# Redesigning a nanobody against an ArsR family transcriptional regulator

The target, an ArsR family transcriptional regulator: MKGTPIMNQKELEHDEIKILQETLLAEDEYTDLSMLFKMFADPTRLRIFTILSHQTVCVDDLAEILGMTQSAVSHQLASLRKMNLVRSSKVGKNAYYQLADSHVMQIFSQALDHVKE

The starting nanobody, numbered sequentially along its chain: QVQLQESGGGLVQPGGSLRLSCAASGDISSIDAVGWYRQAPGHQRELVAVKFFINGEIYTESVKGRFTISRDNARKMVYLQMNSLKPEDTAVYYCNAQTDFTGGDPDDDYEYWGQGTQVTVSS

In silico complex, binder last:
């Protein structure tokens, strides 16, 4: 009999497997990418992203919109800023926060689109 | 390094309009906000308008409904359309750009200014 190999055989050639192995990222790049997605995996942060996807706001306004204390919102924003998910600008005495760039906006928007069907 | 150059200032009668332009050059990929400020003789520089890269605009109260900030990313231009001009709008207008500032401590390296353009509103 030969015509149906066992299901655990590889369909790719050995050199094709080696080429694909070489496309893997460095280990610290996977750590960084994993941490990025972990930052999105939080309902409070997703609410912040929802607001910032529509409007750049200061901490006081964001706290009022979300029904949170300024301290709690500031803590969340500090964590997001360390991960380059938000950025801030100073206007007068207030710091205004926006999503860090168009990539962050695209990641959030595509994830939201996927979930909403 | 970001470099900013304003143009479009001049003399105009009350009720008139002007459009200020600001050309940005250098490392502009990291600009998070652009704005216009003005300084009249004997006064401190004051905010006129700010436009954030992702979304949102801020206007000082005295110019709301009369001035509009806009941005053309393809041309690397920032504009200020000034309508219904009043004598109190007379000032040197400065273009401003900001990159992200670190933590709670502002860093002057995050902010860039143009040389200014004179706007004079007089009959």
């Amino acid at each position: 009999m030969k015509g149906t190999p066992i299901m655990n055989q590889k369909e790719l050639e050995h050199d094709e497997i080696k080429i694909l192995q070489e496309t893997l990222l460095a280990e610290d790049e996977y750590t960084d990418l994993s941490m990025l997605f972990k930052m999105f995996a939080d309902p409070t942060r997703l609410r912040i992203f929802t607001i910032l996807s529509h409007q750049t706001v200061c901490v006081d306004d964001l706290a009022e919109i979300l029904g949170m204390t300024q301290s709690a919102v500031s803590h969340q924003l500090a964590s997001l800023r360390k991960m380059n998910l938000v950025r801030s600008s100073k206007v007068g005495k207030n710091a205004y926060y926006q999503l860090a760039d168009s990539h962050v906006m695209q990641i959030f928007s595509q994830a939201l689109d996927h979930v909403k069907e | 390094q970001v470099q900013l150059q304003e143009s479009g200032g001049g003399l105009v009668q009350p009720g008139g309009s002007l459009r200020l332009s600001c050309a940005a050059s250098g490392d502009i990929s990291s600009i998070d906000a652009v704005g216009w400020y003005r300084q009249a003789p004997g006064h401190q520089r004051e905010l006129v308008a700010v436009k954030f890269f992702i979304n949102g605009e801020i206007y000082t109260e005295s110019v709301k409904g009369r001035f509009t900030i806009s941005r053309d990313n393809a041309r690397k231009m920032v504009y200020l359309q000034m309508n219904s001009l009043k004598p109190e709008d007379t000032a040197v207008y400065y273009c401003n750009a900001q990159t992200d500032f670190t933590g709670g401590d502002p860093d002057d390296d995050y902010e860039y200014w143009g040389q200014g353009t004179q706007v004079t509103v007089s009959s």

Every structure and outcome here comes from computer prediction, and no binding has been measured.

## F52L + D100R

Problem: What do leucine in CDR2 and a charge reversal in CDR3 do to the starting design, our first baseline?

Solution: F52L + D100R heavily underperforms in silico, with no reliable binding pose. In the baseline, binder Phe52 rests against target Thr56, Ser89, Val91 and Tyr96, while binder Asp100 forms a salt bridge with target Arg81. Arginine could repel that partner, but either substitution may be responsible.

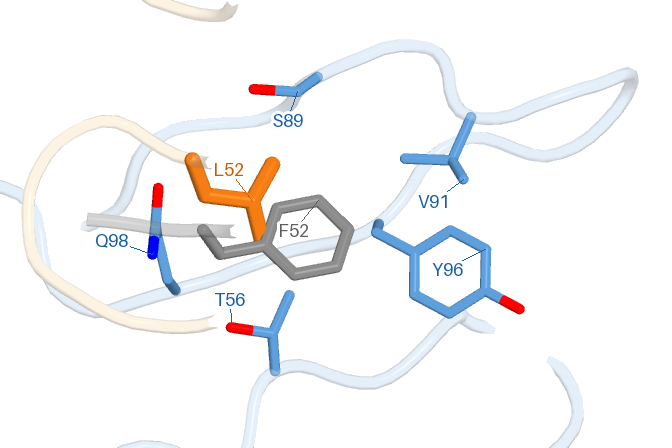
F52L near target Thr56, Ser89, Val91 and Tyr96, with the old side chain gray, the new one orange and target residues blue. These views use one predicted model apiece and draw its polar contacts as dashes; the text follows the consensus of the predictions, so the two can differ.

## D32T

Problem: How does neutral threonine compare with aspartate in CDR1?

Solution: D32T outperforms in silico and becomes the baseline. Binder residue 32 gives up its salt bridge with target Arg87 but still leans on it, keeps its backbone hydrogen bond to target Gln98, and gains a bond to target Ser89. A compact hydroxyl-bearing side chain seems to suit this spot better than a charge.

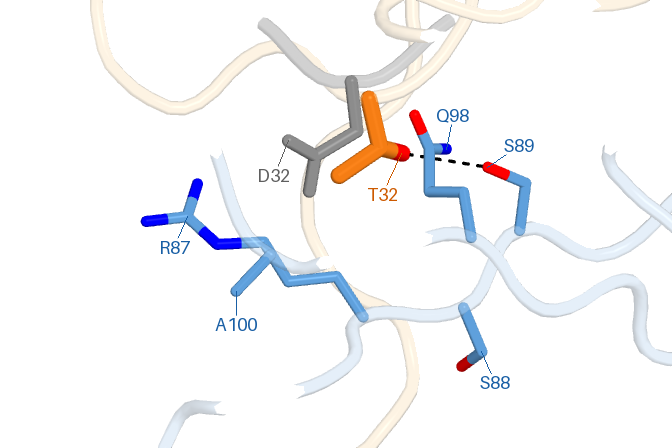
D32T beside target Arg87, Ser89 and Gln98.

## N55T

Problem: What happens with threonine at CDR2 position 55?

Solution: N55T underperforms in silico, and its placement is uncertain. Binder Asn55 hydrogen-bonds to the backbone of target Leu52, Ser53 and Thr56, where a helix runs into a loop. Threonine probably lacks the amide's reach and geometry.

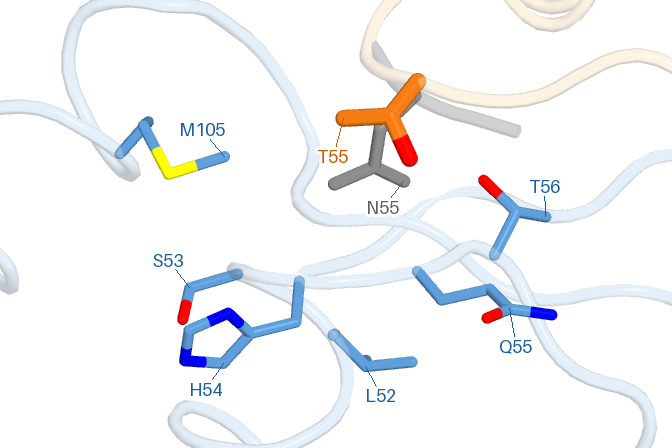
N55T near target Leu52, Ser53 and Thr56.

## S30N

Problem: Does asparagine at CDR1 position 30 make a difference?

Solution: S30N matches the baseline in silico and is not kept. Either residue only grazes target Arg87, which may explain the indifference.

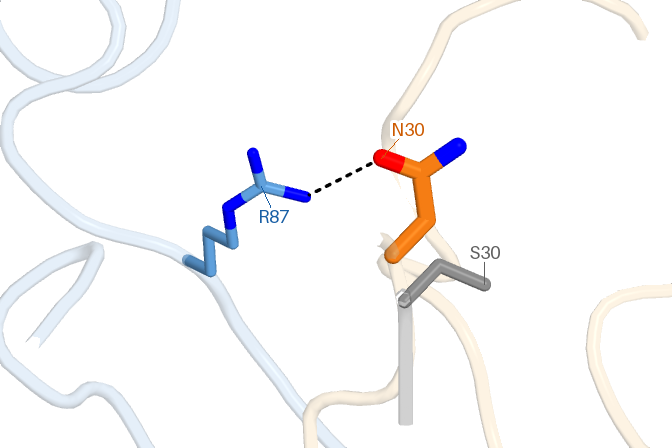
S30N beside target Arg87.

## F53S

Problem: What follows when a CDR2 ring gives way to serine?

Solution: F53S outperforms in silico and is carried forward. Binder residue 53 keeps its backbone hydrogen bond to target Gln98, and the binder's own Gln98, in CDR3, now touches target Ser89. The ring had no steady packing partner on the target, so removing it may let the loops settle.

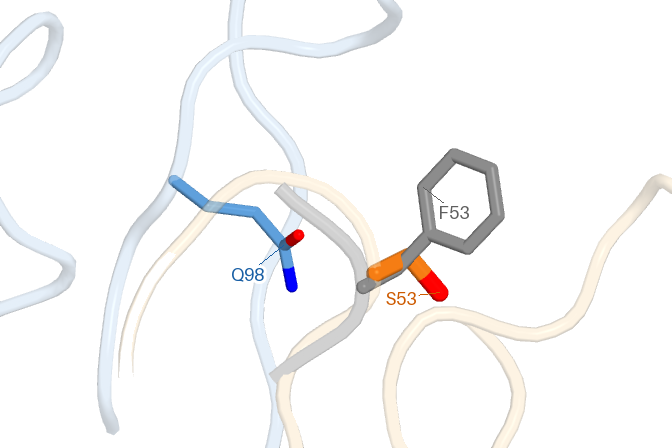
F53S beside target Gln98.

## S53I

Problem: How does isoleucine fare at the same position?

Solution: In silico, S53I underperforms. The backbone hydrogen bond to target Gln98 fades to a glancing contact. Since serine beats both phenylalanine and isoleucine, this position appears to prefer something small or polar.

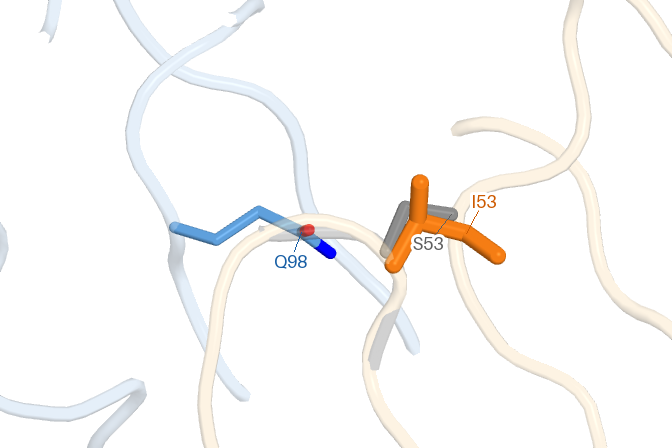
S53I beside target Gln98.

## N55R

Problem: What does a long, positive side chain do at position 55?

Solution: N55R underperforms by a wide margin in silico. Binder Arg55 lies along target Ser53, His54 and Gln55 and still bonds to Ser53 and Thr56, but it loses the link to target Leu52 and part of the Thr56 bonding. Extra contact apparently cannot replace asparagine's fit.

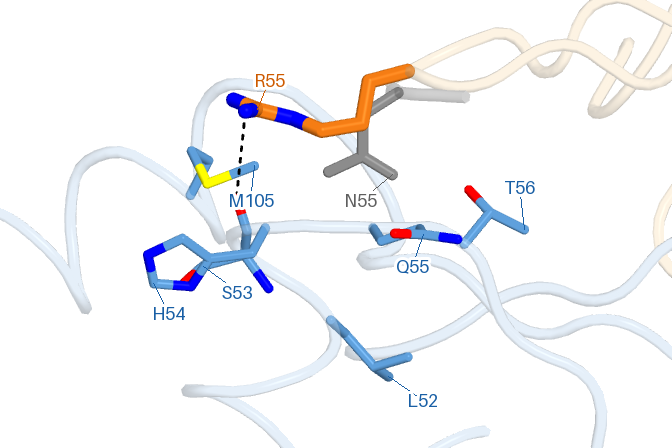
N55R among target Leu52, Ser53, His54, Gln55 and Thr56.

## T32D + Q98G

Problem: What if aspartate returns to CDR1 while CDR3 takes a glycine?

Solution: T32D + Q98G greatly underperforms in silico, leaving no trustworthy pose. In the baseline, binder Thr32 bonds to target Ser88 and Ser89, and binder Gln98 bonds to the backbone of target Lys90. Both grips on this strand are altered at once, so their effects cannot be separated.

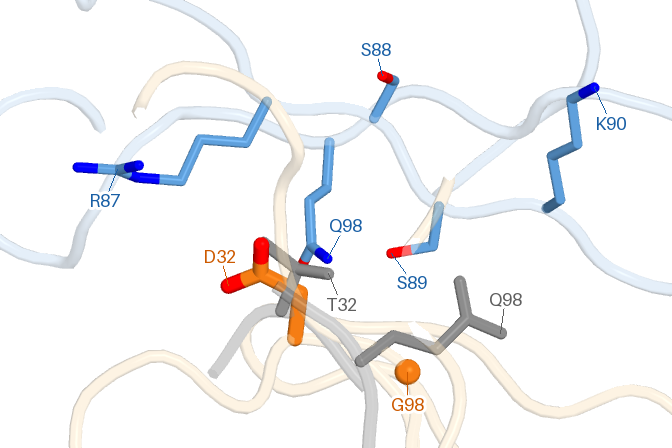
T32D + Q98G near target Arg87, Ser88, Ser89 and Lys90.

## I31E + N55Y

Problem: How do glutamate in CDR1 and tyrosine in CDR2 combine?

Solution: I31E + N55Y underperforms severely in silico, and the binder cannot be placed with confidence. Binder Ile31 only brushes target Arg87, whereas Asn55 is extensively bonded. Earlier results make tyrosine the likelier cause, though this variant does not isolate it.

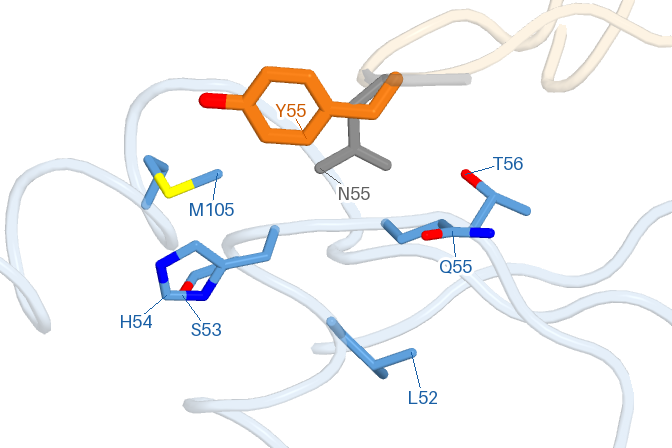
N55Y near target Leu52, Ser53 and Thr56.

## I54G

Problem: What happens without a side chain at CDR2 position 54?

Solution: I54G is about level with the baseline in silico and is set aside. Isoleucine's packing against target Gln98 and Asp101 largely disappears, as do the backbone bonds from binder residues 32, 53 and 54 to that glutamine. Binder Asn55 trades its bond to target Leu52 for new ones to His54 and Thr56, perhaps compensating.

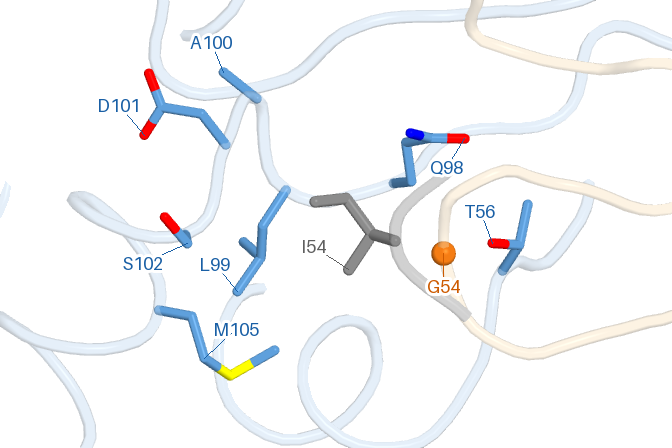
I54G near target Thr56, Gln98 and Asp101.

## S29T + F52H

Problem: What comes of threonine in CDR1 with histidine in CDR2?

Solution: In silico, S29T + F52H underperforms badly and yields no dependable pose. Binder Ser29 scarcely meets target Arg87, while Phe52 covers a patch including target Val91 and Tyr96. A smaller, polar ring may suit that patch poorly, although both substitutions remain suspects.

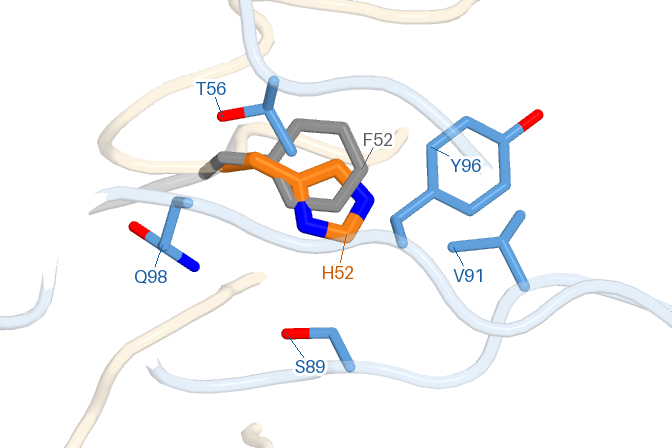
F52H, laid onto the baseline's pose, near target Thr56, Ser89, Val91 and Tyr96.

## I54M + T102G

Problem: How does methionine in CDR2 work with glycine in CDR3?

Solution: I54M + T102G outperforms in silico, and both substitutions join the baseline. Binder Met54 keeps isoleucine's contacts and extends to target Leu99 and Met105, plausibly because it is long, flexible and nonpolar. Binder Thr102 only skimmed target Arg81, but Gly102 makes a backbone hydrogen bond to target Ser88. Binder Ser29 also gains one to target Arg87. Either substitution could drive the gain.

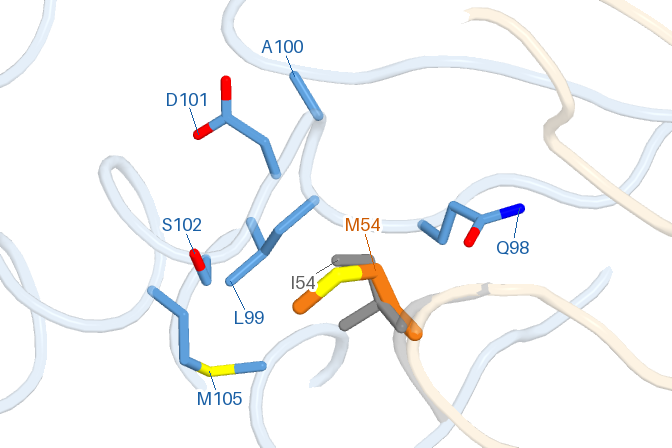
I54M beside target Gln98, Leu99, Asp101 and Met105.

## G104E + D108N

Problem: What is the effect of relocating a negative charge within CDR3?

Solution: G104E + D108N outperforms in silico and takes over as the baseline. Neither position touches the target consistently before or after, and binder Ser29 loses its bond to target Arg87. The contacts do not explain the improvement.

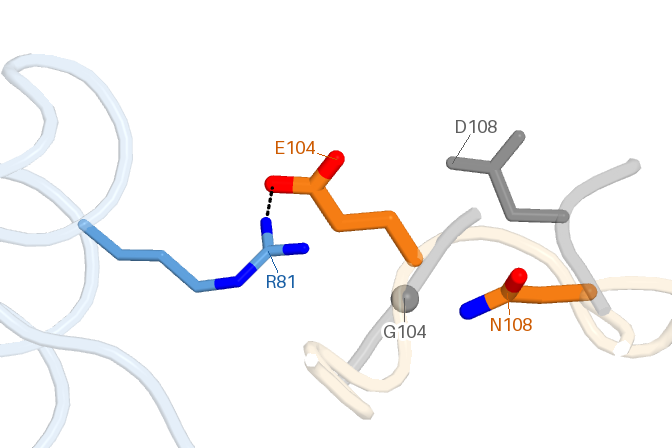
G104E + D108N, shown with target Arg81.

## Q98F + E104D

Problem: How does CDR3 respond to a new ring and a shorter acid?

Solution: Q98F + E104D underperforms in silico. Binder Phe98 lies against target Ser88, Ser89 and Lys90 but cannot make glutamine's hydrogen bond to the Lys90 backbone. Binder Asp104 reaches target Lys82, while binder Phe101 loses its hold on the Ser88 to Lys90 stretch. Together, the substitutions seem to unseat the loop.

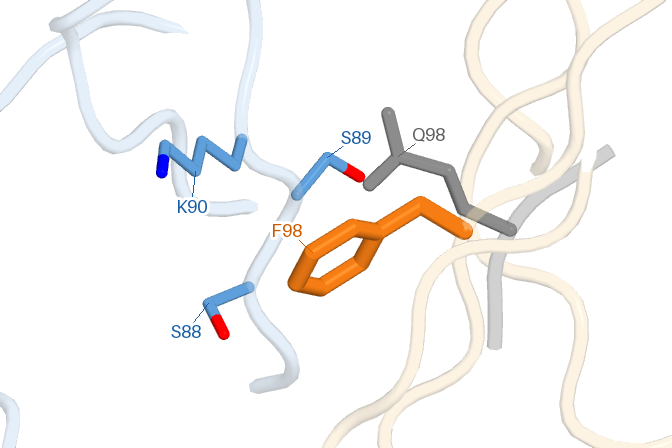
Q98F beside target Ser88, Ser89 and Lys90.

## M54A + F101Q

Problem: What if two nonpolar side chains become alanine and glutamine?

Solution: The M54A + F101Q variant underperforms in silico. Binder Ala54 touches only target Gln98. Binder Gln101 loses phenylalanine's packing on target Ser89, Lys90 and Ala95 and its backbone bond to Ser88, merely grazing Asn84. Either loss could account for the decline.

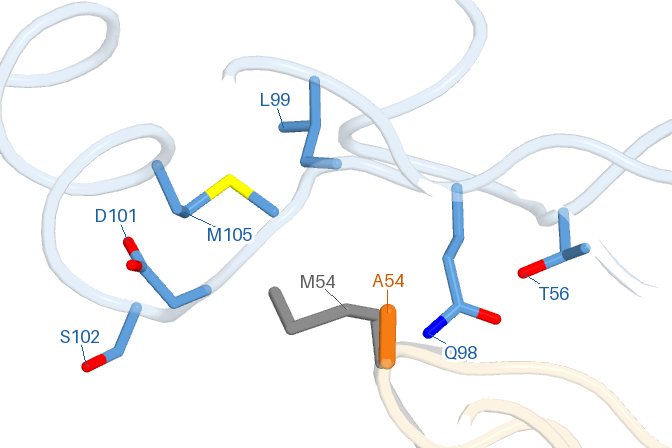
M54A near target Gln98, Leu99, Asp101 and Met105.

## I58E

Problem: How does glutamate fare at CDR2 position 58?

Solution: I58E sharply underperforms in silico. Binder Ile58 nestles against target Val91 and Tyr96, but glutamate retains only Tyr96. A charge is probably costly on this hydrophobic patch.

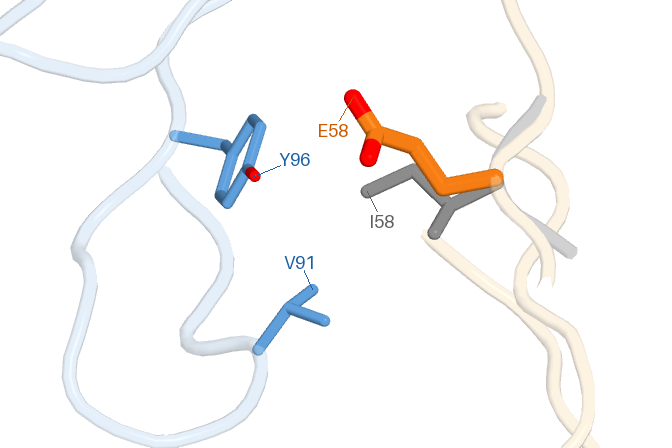
I58E beside target Val91 and Tyr96.

## D100S

Problem: What does serine do in place of aspartate at CDR3 position 100?

Solution: D100S underperforms in silico by a large margin. Serine stays beside target Arg87 but loses the Arg81 salt bridge and the hydrogen bonds to Ser88, and neighboring binder Phe101 slips off the strand. Binder Glu104 and Asp109 form new salt bridges with target Lys82 and Arg81, respectively, without rescuing the variant. Asp100 likely positions the loop as well as supplying charge.

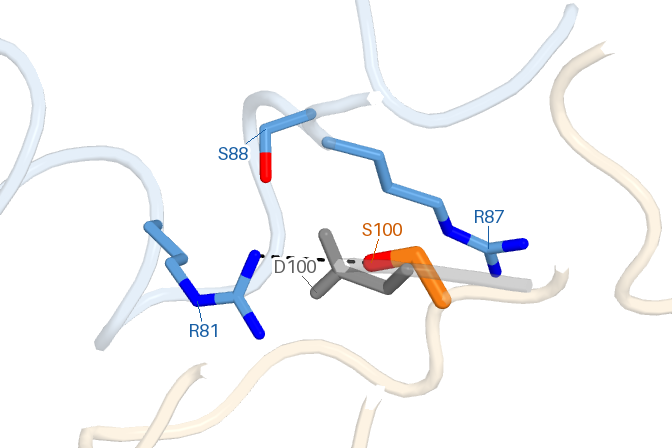
D100S near target Arg81, Arg87 and Ser88.

## F52L + T99Q

Problem: How does leucine at position 52 pair with glutamine in CDR3?

Solution: F52L + T99Q strongly underperforms in silico. Binder Leu52 keeps target Thr56 and Tyr96 but loses Ser89 and Val91, and binder residue 99 loses its faint touch on target Ser88. The pose shifts, breaking the backbone bonds from binder Thr32 and Ser53 to target Gln98. Leucine may be too small, though it is never tested alone.

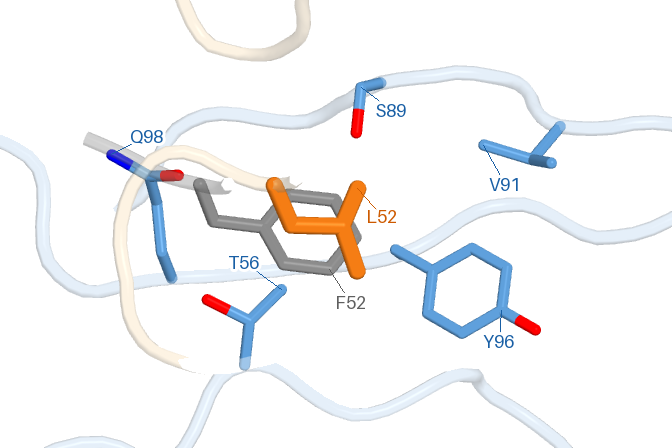
F52L near target Thr56, Ser89, Val91 and Tyr96.

## The final design

The best design carries D32T + F53S + I54M + T102G + G104E + D108N. It far outperforms the start in silico, and its interface is predicted with confidence.

Final sequence: QVQLQESGGGLVQPGGSLRLSCAASGDISSITAVGWYRQAPGHQRELVAVKFSMNGEIYTESVKGRFTISRDNARKMVYLQMNSLKPEDTAVYYCNAQTDFGGEDPDNDYEYWGQGTQVTVSS

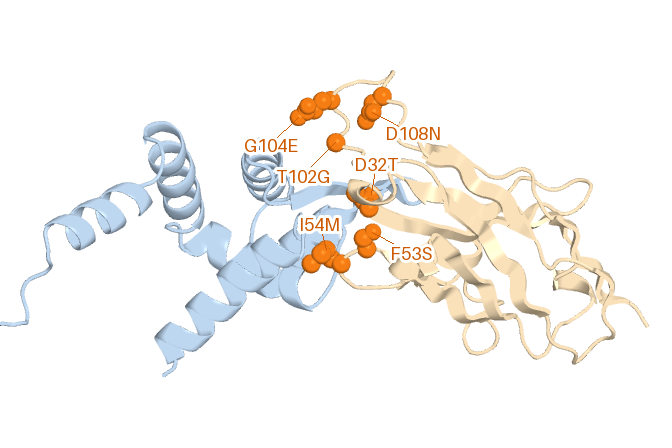
The final complex, with the target pale blue, the binder pale orange and side chains that differ from the start as orange spheres.

## What this target wants

In CDR2, the predictions favor nonpolar cover for target Val91 and Tyr96, supplied by binder Phe52 and Ile58, with Val50 alongside. They favor asparagine at 55 to bond with the target backbone, and small, polar serine at 53. Methionine at 54 reaches target Met105, though its benefit is seen only together with Gly102.

Along the target strand from Arg87 to Lys90, they favor threonine at binder position 32 and aspartate at 100, which also pairs with target Arg81. The hydrogen-bonding amide of binder Gln98, the ring of Phe101 and the backbone of Gly102 complete that grip, although none is tested alone.

The predictions argue against replacing binder Asn55 or Asp100, putting an acid at 58, or adding nonpolar bulk at 53. Every variant that replaces binder Phe52, Gln98 or Phe101 also underperforms, always with a second substitution present.